# Minibinder design against an immunity protein 63 domain-containing protein

Target sequence: MITLQELQFQVEELAKKIDAPAKFFPTFGMSKNDGTPNIEMNGKTYYYEAYDRDAVCIHRRTTRLPRLMYWIFENITHQMGFAYESAHRDPRVPLRKLAFQHQLELLEILQYQWRELREREIAEILDRHPYQYDLFQSKAE

Starting binder sequence: MKTLEEILDEMKTKELFEFFVILKKAGVDENSEVFKSVVKELRKRIARIMFYADLPIKNFDYSYDGLAKVLKEYGIIKN

The target is an immunity protein 63 domain-containing protein from Chloroflexota, or possibly one domain of it. The binder has 79 residues.

On one side of the site, target Asp52, Arg53 and Asp54 meet the junction of the binder's first two helices and part of helix 3. In the middle, helix 3 lies against target Cys57, Ile58, His78 and Gln79. The binder loop that follows reaches target Leu95, Arg96, Arg118 and His129.

All structures and binding effects here are computed predictions, not measurements.

## Trial 1: K58E

Swap in K58E and the design is predicted to bind more strongly. In the loop after helix 3, binder Lys58 forms a salt bridge with target Asp134 but sits near the positive target Arg89. Glutamate gives up both interactions and still rests on target Leu95. Elsewhere, binder Phe51 gains contact with target Phe82, while binder Pro56 and Asn59 lose some contacts. Relief of charge repulsion may outweigh these losses. The variant becomes the running best.

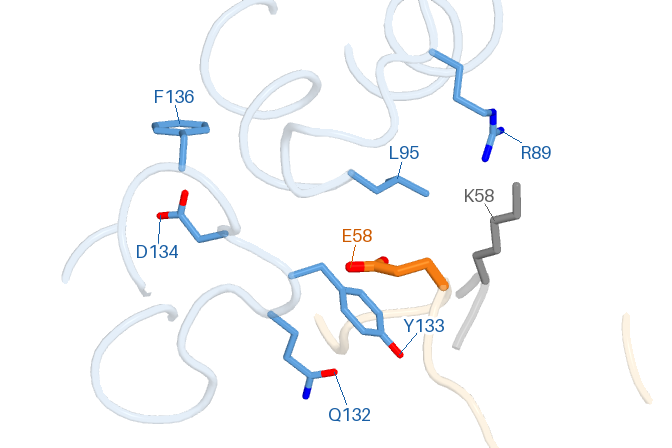
K58E, with the old side chain in gray, the new one in orange and target residues, including Arg89, Leu95 and Asp134, in blue. Each close-up shows one of several predicted models, with close polar atoms joined by dashes; only those that persist from model to model count as bonds in the text.

## Trial 2: F51N

For the F51N variant, predicted affinity declines sharply. Binder Phe51, on helix 3, lies against target His78, Gln79 and Phe82. With asparagine, the binder cannot be placed reliably. A small polar amide probably cannot cover this helical surface as the ring does. Phe51 stays.

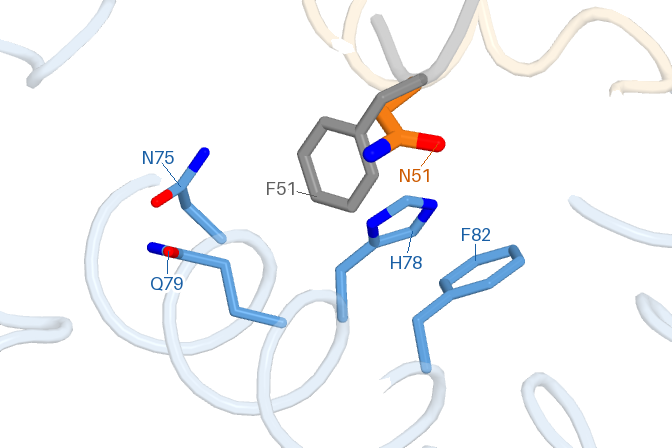
F51N beside target Asn75, His78, Gln79 and Phe82.

## Trial 3: R48E and E58L

Computed for R48E with E58L: much weaker binding. Binder Arg48, on helix 3, forms a salt bridge with target Asp52 and a hydrogen bond to the backbone of target Asp34, while binder Glu58 touches target Leu95. The variant has no dependable binding geometry. A negative charge facing the aspartates is a likely cause, though neither substitution is isolated. Both are dropped.

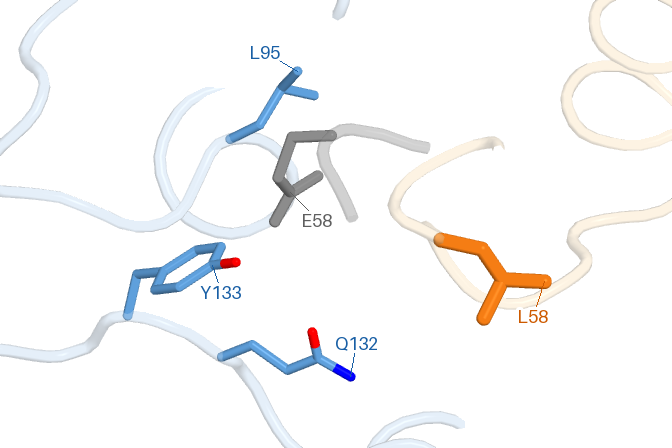
E58L near target Leu95, Gln132 and Tyr133, with the variant laid onto the earlier design's pose.

## Trial 4: F51Y

Introducing F51Y is expected to lower binding. Tyrosine keeps the ring's contacts and adds hydrogen bonds to target His78 and the backbone of target Gln79. These bonds may not repay the cost of taking a hydroxyl out of water. The running best keeps Phe51.

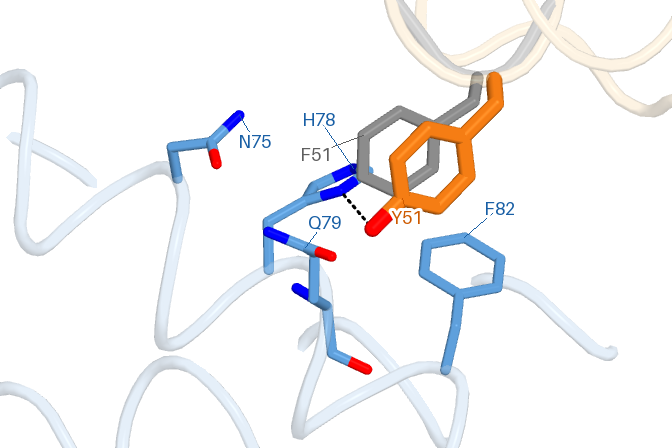
F51Y with target Asn75, His78, Gln79 and Phe82.

## Trial 5: K12S and D54N

Swap in K12S and D54N and the result is a stronger predicted binder. Binder Ser12, in the loop before helix 2, touches target Asp54 as lysine did. Just after helix 3, binder Asn54 trades the aspartate's salt bridge with target Arg118 for a hydrogen bond, keeping its contacts with target Arg96 and Ile125. A neutral amide may be easier to bury here, but either substitution could be responsible. Both join the running best.

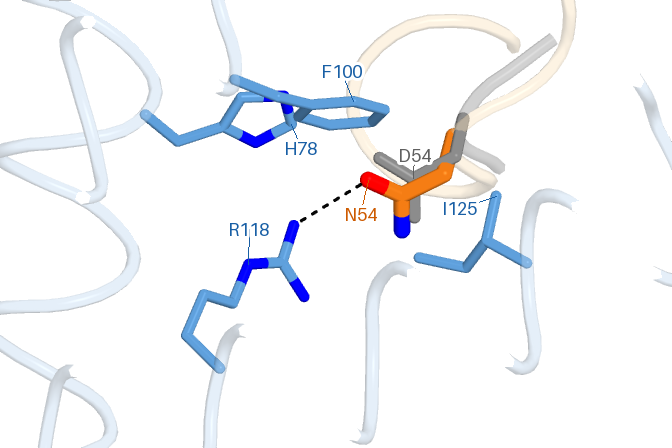
Binder D54N among target His78, Phe100, Arg118 and Ile125.

## Trial 6: F51G and N59E

For the variant with F51G and N59E, modelled affinity falls steeply, and no trustworthy complex emerges. Glycine removes the binder's Phe51 ring and may loosen helix 3. Glutamate adds charge where binder loop residue Asn59 hydrogen-bonds to target Gln132 and touches target Leu135. F51N suggests that losing the ring could be enough, so the effect of N59E is unknown. Neither is kept.

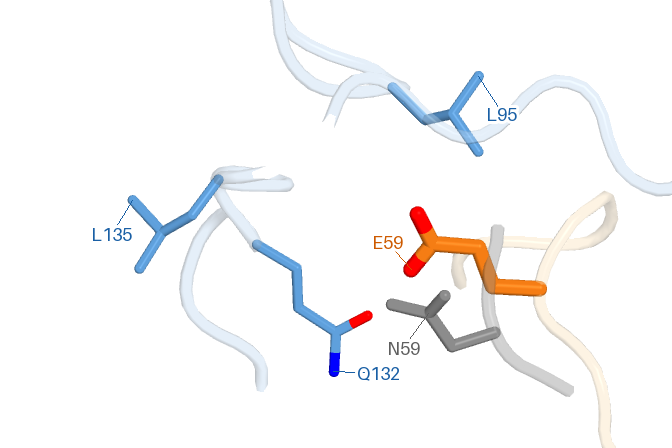
N59E near target Leu95, Gln132 and Leu135.

## Trial 7: M50F

Computed for M50F: tighter binding. Binder position 50, on helix 3, makes no lasting contact with the target as either methionine or phenylalanine, so the contacts do not explain the gain. The ring might steady the binder's own fold. M50F is carried forward.

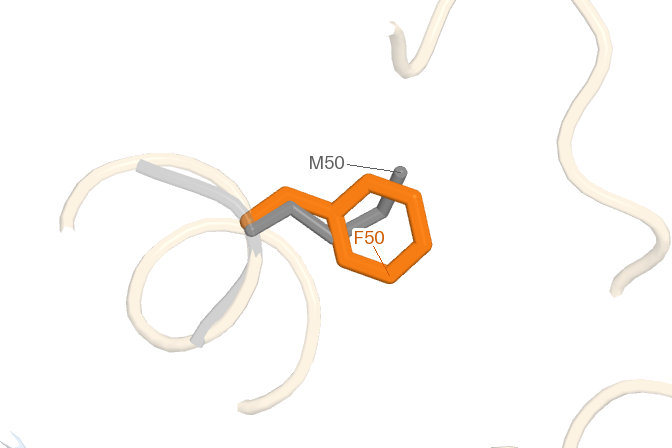
M50F, with no target residue close enough to be drawn.

## Trial 8: R45N

Introducing R45N is predicted to lower binding greatly. Binder Arg45, on helix 3, lies against target Arg53 despite their like charges. Asparagine removes that repulsion, yet the binder's placement becomes uncertain. The flat guanidinium groups of arginines can stack, which may make this pairing useful. Arg45 stays.

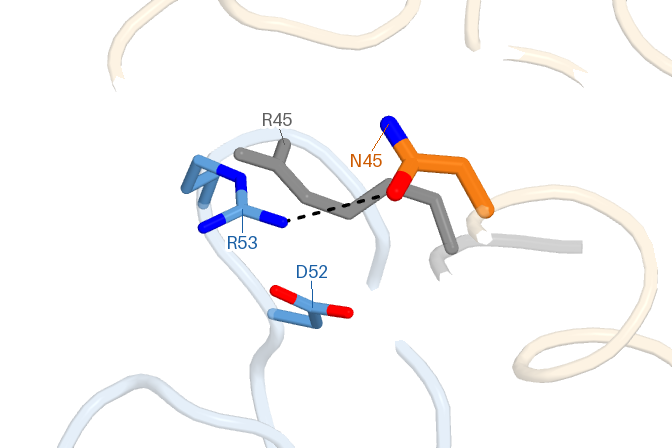
R45N beside target Asp52 and Arg53.

## Trial 9: Y52W and E58W

Swap in Y52W and E58W and the design ends up a far weaker binder in the prediction. Binder Tyr52, on helix 3, hydrogen-bonds to the backbone of target Gly35 and rests on target Cys57 and Ile58. Tryptophan keeps these interactions and also reaches target Asn75 and Gln79. Binder Trp58 loses the glutamate's hydrogen bond to the backbone of target Leu95 and spreads onto target Arg89, Asp134 and Gln137. The extra bulk may disturb the fit, but the blame cannot be divided. Both are discarded.

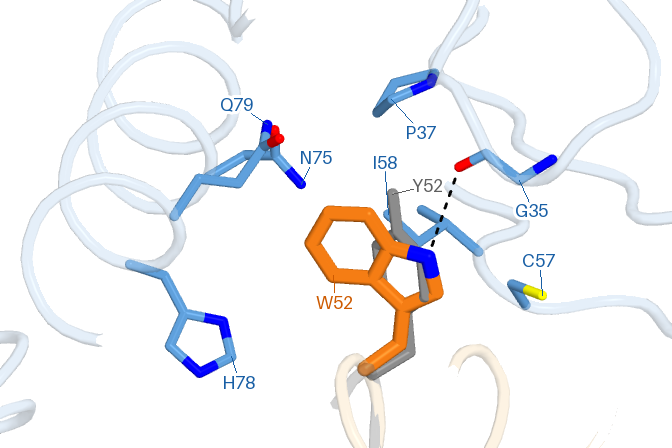
Y52W among target residues including Gly35, Cys57, Ile58, Asn75 and Gln79.

## Trial 10: R45K

For the R45K variant, computed affinity drops heavily. Lysine keeps the positive charge next to target Arg53, but the binder has no well-defined position on the target. Together with R45N, this suggests that arginine's shape matters here beyond its charge. The running best is unchanged.

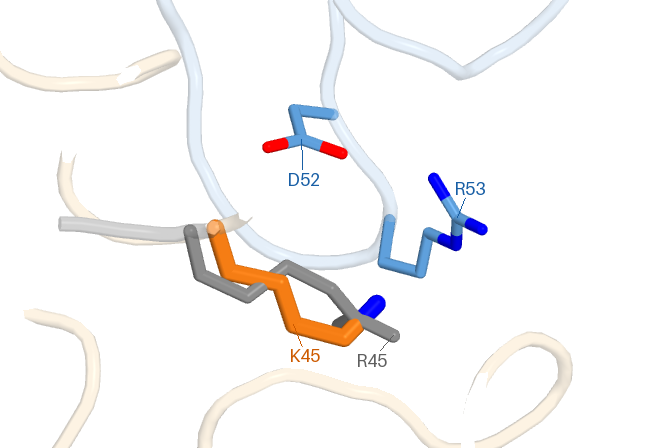
R45K near target Asp52 and Arg53, with the variant laid onto the earlier design's pose.

## Trial 11: S12R and P56H

Computed for S12R with P56H: essentially unaltered binding. Binder Arg12 touches target Asp54 as serine did. Binder loop residue Pro56 sits against target Arg96 and Gln132, whereas histidine meets target Phe82, Leu95 and Arg96 and hydrogen-bonds to target Glu85. Binder Phe50, Lys69 and Val70 also pick up target Phe136. The added contacts bring no clear net benefit, and neither substitution is kept.

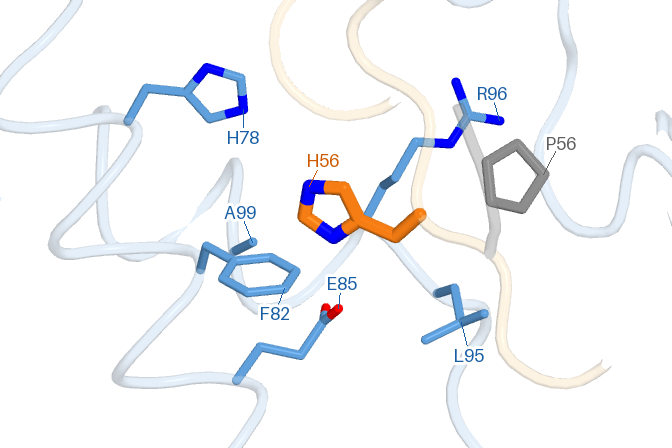
P56H near target Phe82, Glu85, Leu95 and Arg96, with the old binder laid onto the new pose.

## Trial 12: L55I

Introducing L55I is expected to weaken binding severely. Both side chains touch target His129, but the backbone of binder Asn54 loses its hydrogen bond to target Arg96, and binder Pro56 parts from target Gln132. The altered shape probably shifts this binder loop. Leu55 stays.

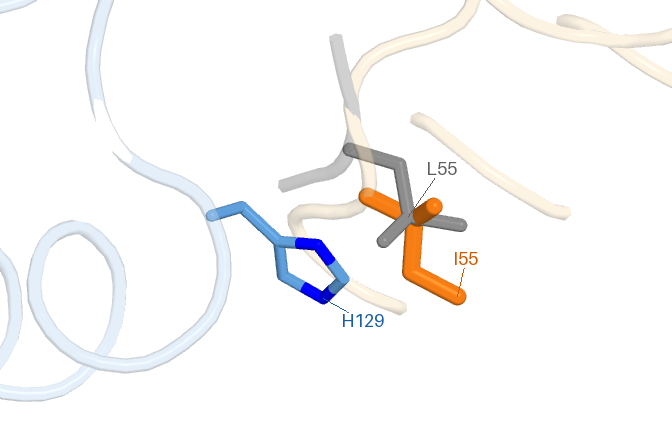
L55I beside target His129.

## Trial 13: R48G and N54S

Swap in R48G and N54S and predicted binding ends up much weaker. Binder Gly48 loses the arginine's bonds to target Asp34 and Asp52. Binder Ser54 still bonds to target Arg96 and Arg118, and gains a hydrogen bond to target His78 while leaving target Ile125. Losing the arginine seems the likelier cause, though the pair does not prove it. Neither is carried forward.

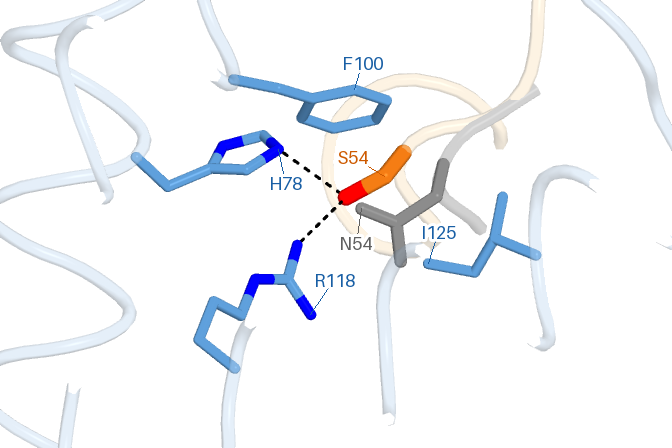
N54S among target His78, Phe100, Arg118 and Ile125.

## Trial 14: K14Q and R45M

For the variant with K14Q and R45M, predicted affinity declines by a wide margin. On helix 2, binder Gln14 loses the backbone hydrogen bond that lysine made to target Asp54. Binder Met45 only grazes target Asp52 and Arg53. Target Arg53 finds new partners in binder Leu8, Met11 and Thr13 but loses its salt bridge with binder Asp9. This fits a need for arginine at binder position 45, although K14Q may contribute. Both are dropped.

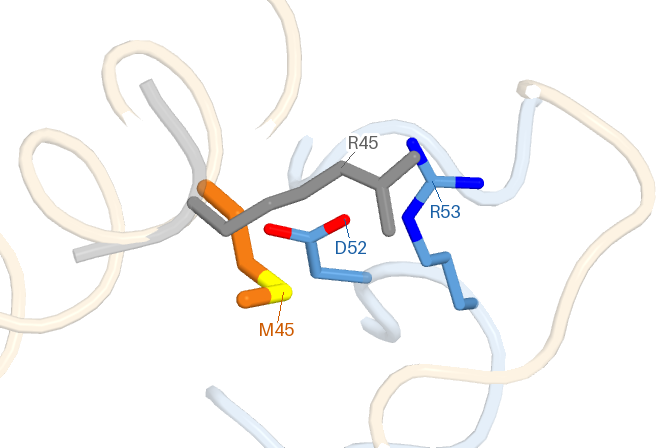
R45M beside target Asp52 and Arg53.

## Trial 15: L55Y

Computed for L55Y: far weaker binding. Tyrosine still meets target His129, and binder Glu58 gains a salt bridge with target Arg96. However, binder Asn54 and Pro56 lose the same contacts as with L55I, suggesting that leucine's shape holds the loop in place. The running best keeps Leu55.

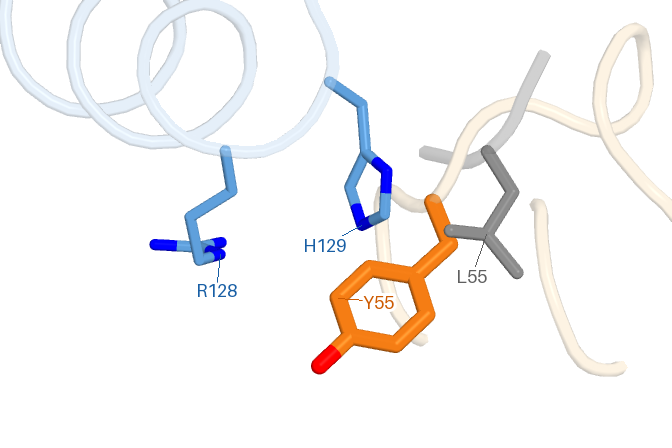
L55Y near target Arg128 and His129.

## Trial 16: M11R

Introducing M11R is predicted to leave binding about the same. Binder position 11, in the loop after helix 1, only brushes target Arg53 with either side chain, which probably explains the tolerance. The substitution is not kept.

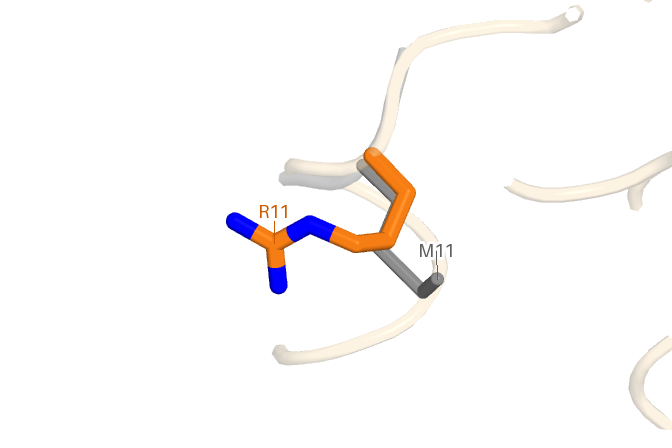
M11R, with no target residue near enough to be drawn.

## The overall best: K12S, M50F, D54N and K58E

The overall best is the design from trial 7. It is predicted to bind far more strongly than the start, and its interface is modelled with confidence.

Final sequence: MKTLEEILDEMSTKELFEFFVILKKAGVDENSEVFKSVVKELRKRIARIFFYANLPIENFDYSYDGLAKVLKEYGIIKN

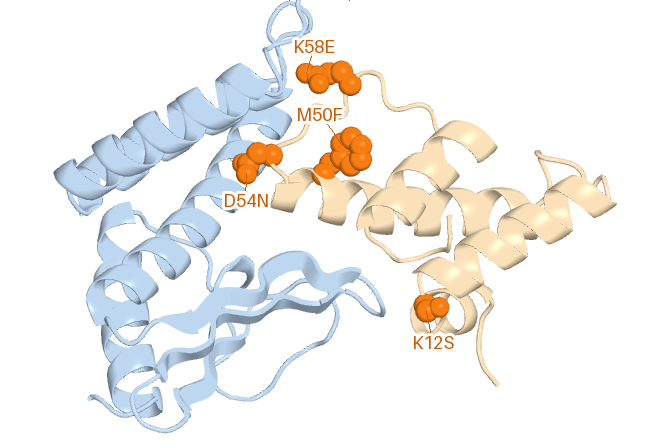
The whole final complex, with the target in pale blue, the binder in pale orange and side chains that differ from the start as orange spheres.

## What this target wants from a binder

On binder helix 3, the predictions favor Arg45 against target Arg53, and the nonpolar ring of Phe51 against target His78, Gln79 and Phe82. Paired substitutions suggest, less firmly, keeping binder Arg48 opposite target Asp52 and binder Tyr52 beside target Gly35. Binder Phe50 helps without steady target contact.

In the following binder loop, they favor Leu55 against target His129, and glutamate over lysine at position 58. Binder Asn54, facing target Arg118, is supported only together with binder Ser12.

The changes to avoid are asparagine, lysine and probably methionine at binder position 45, a small or polar side chain at 51, and isoleucine or tyrosine at 55. Even conservative substitutions can be costly here, and extra contacts alone do not raise predicted affinity.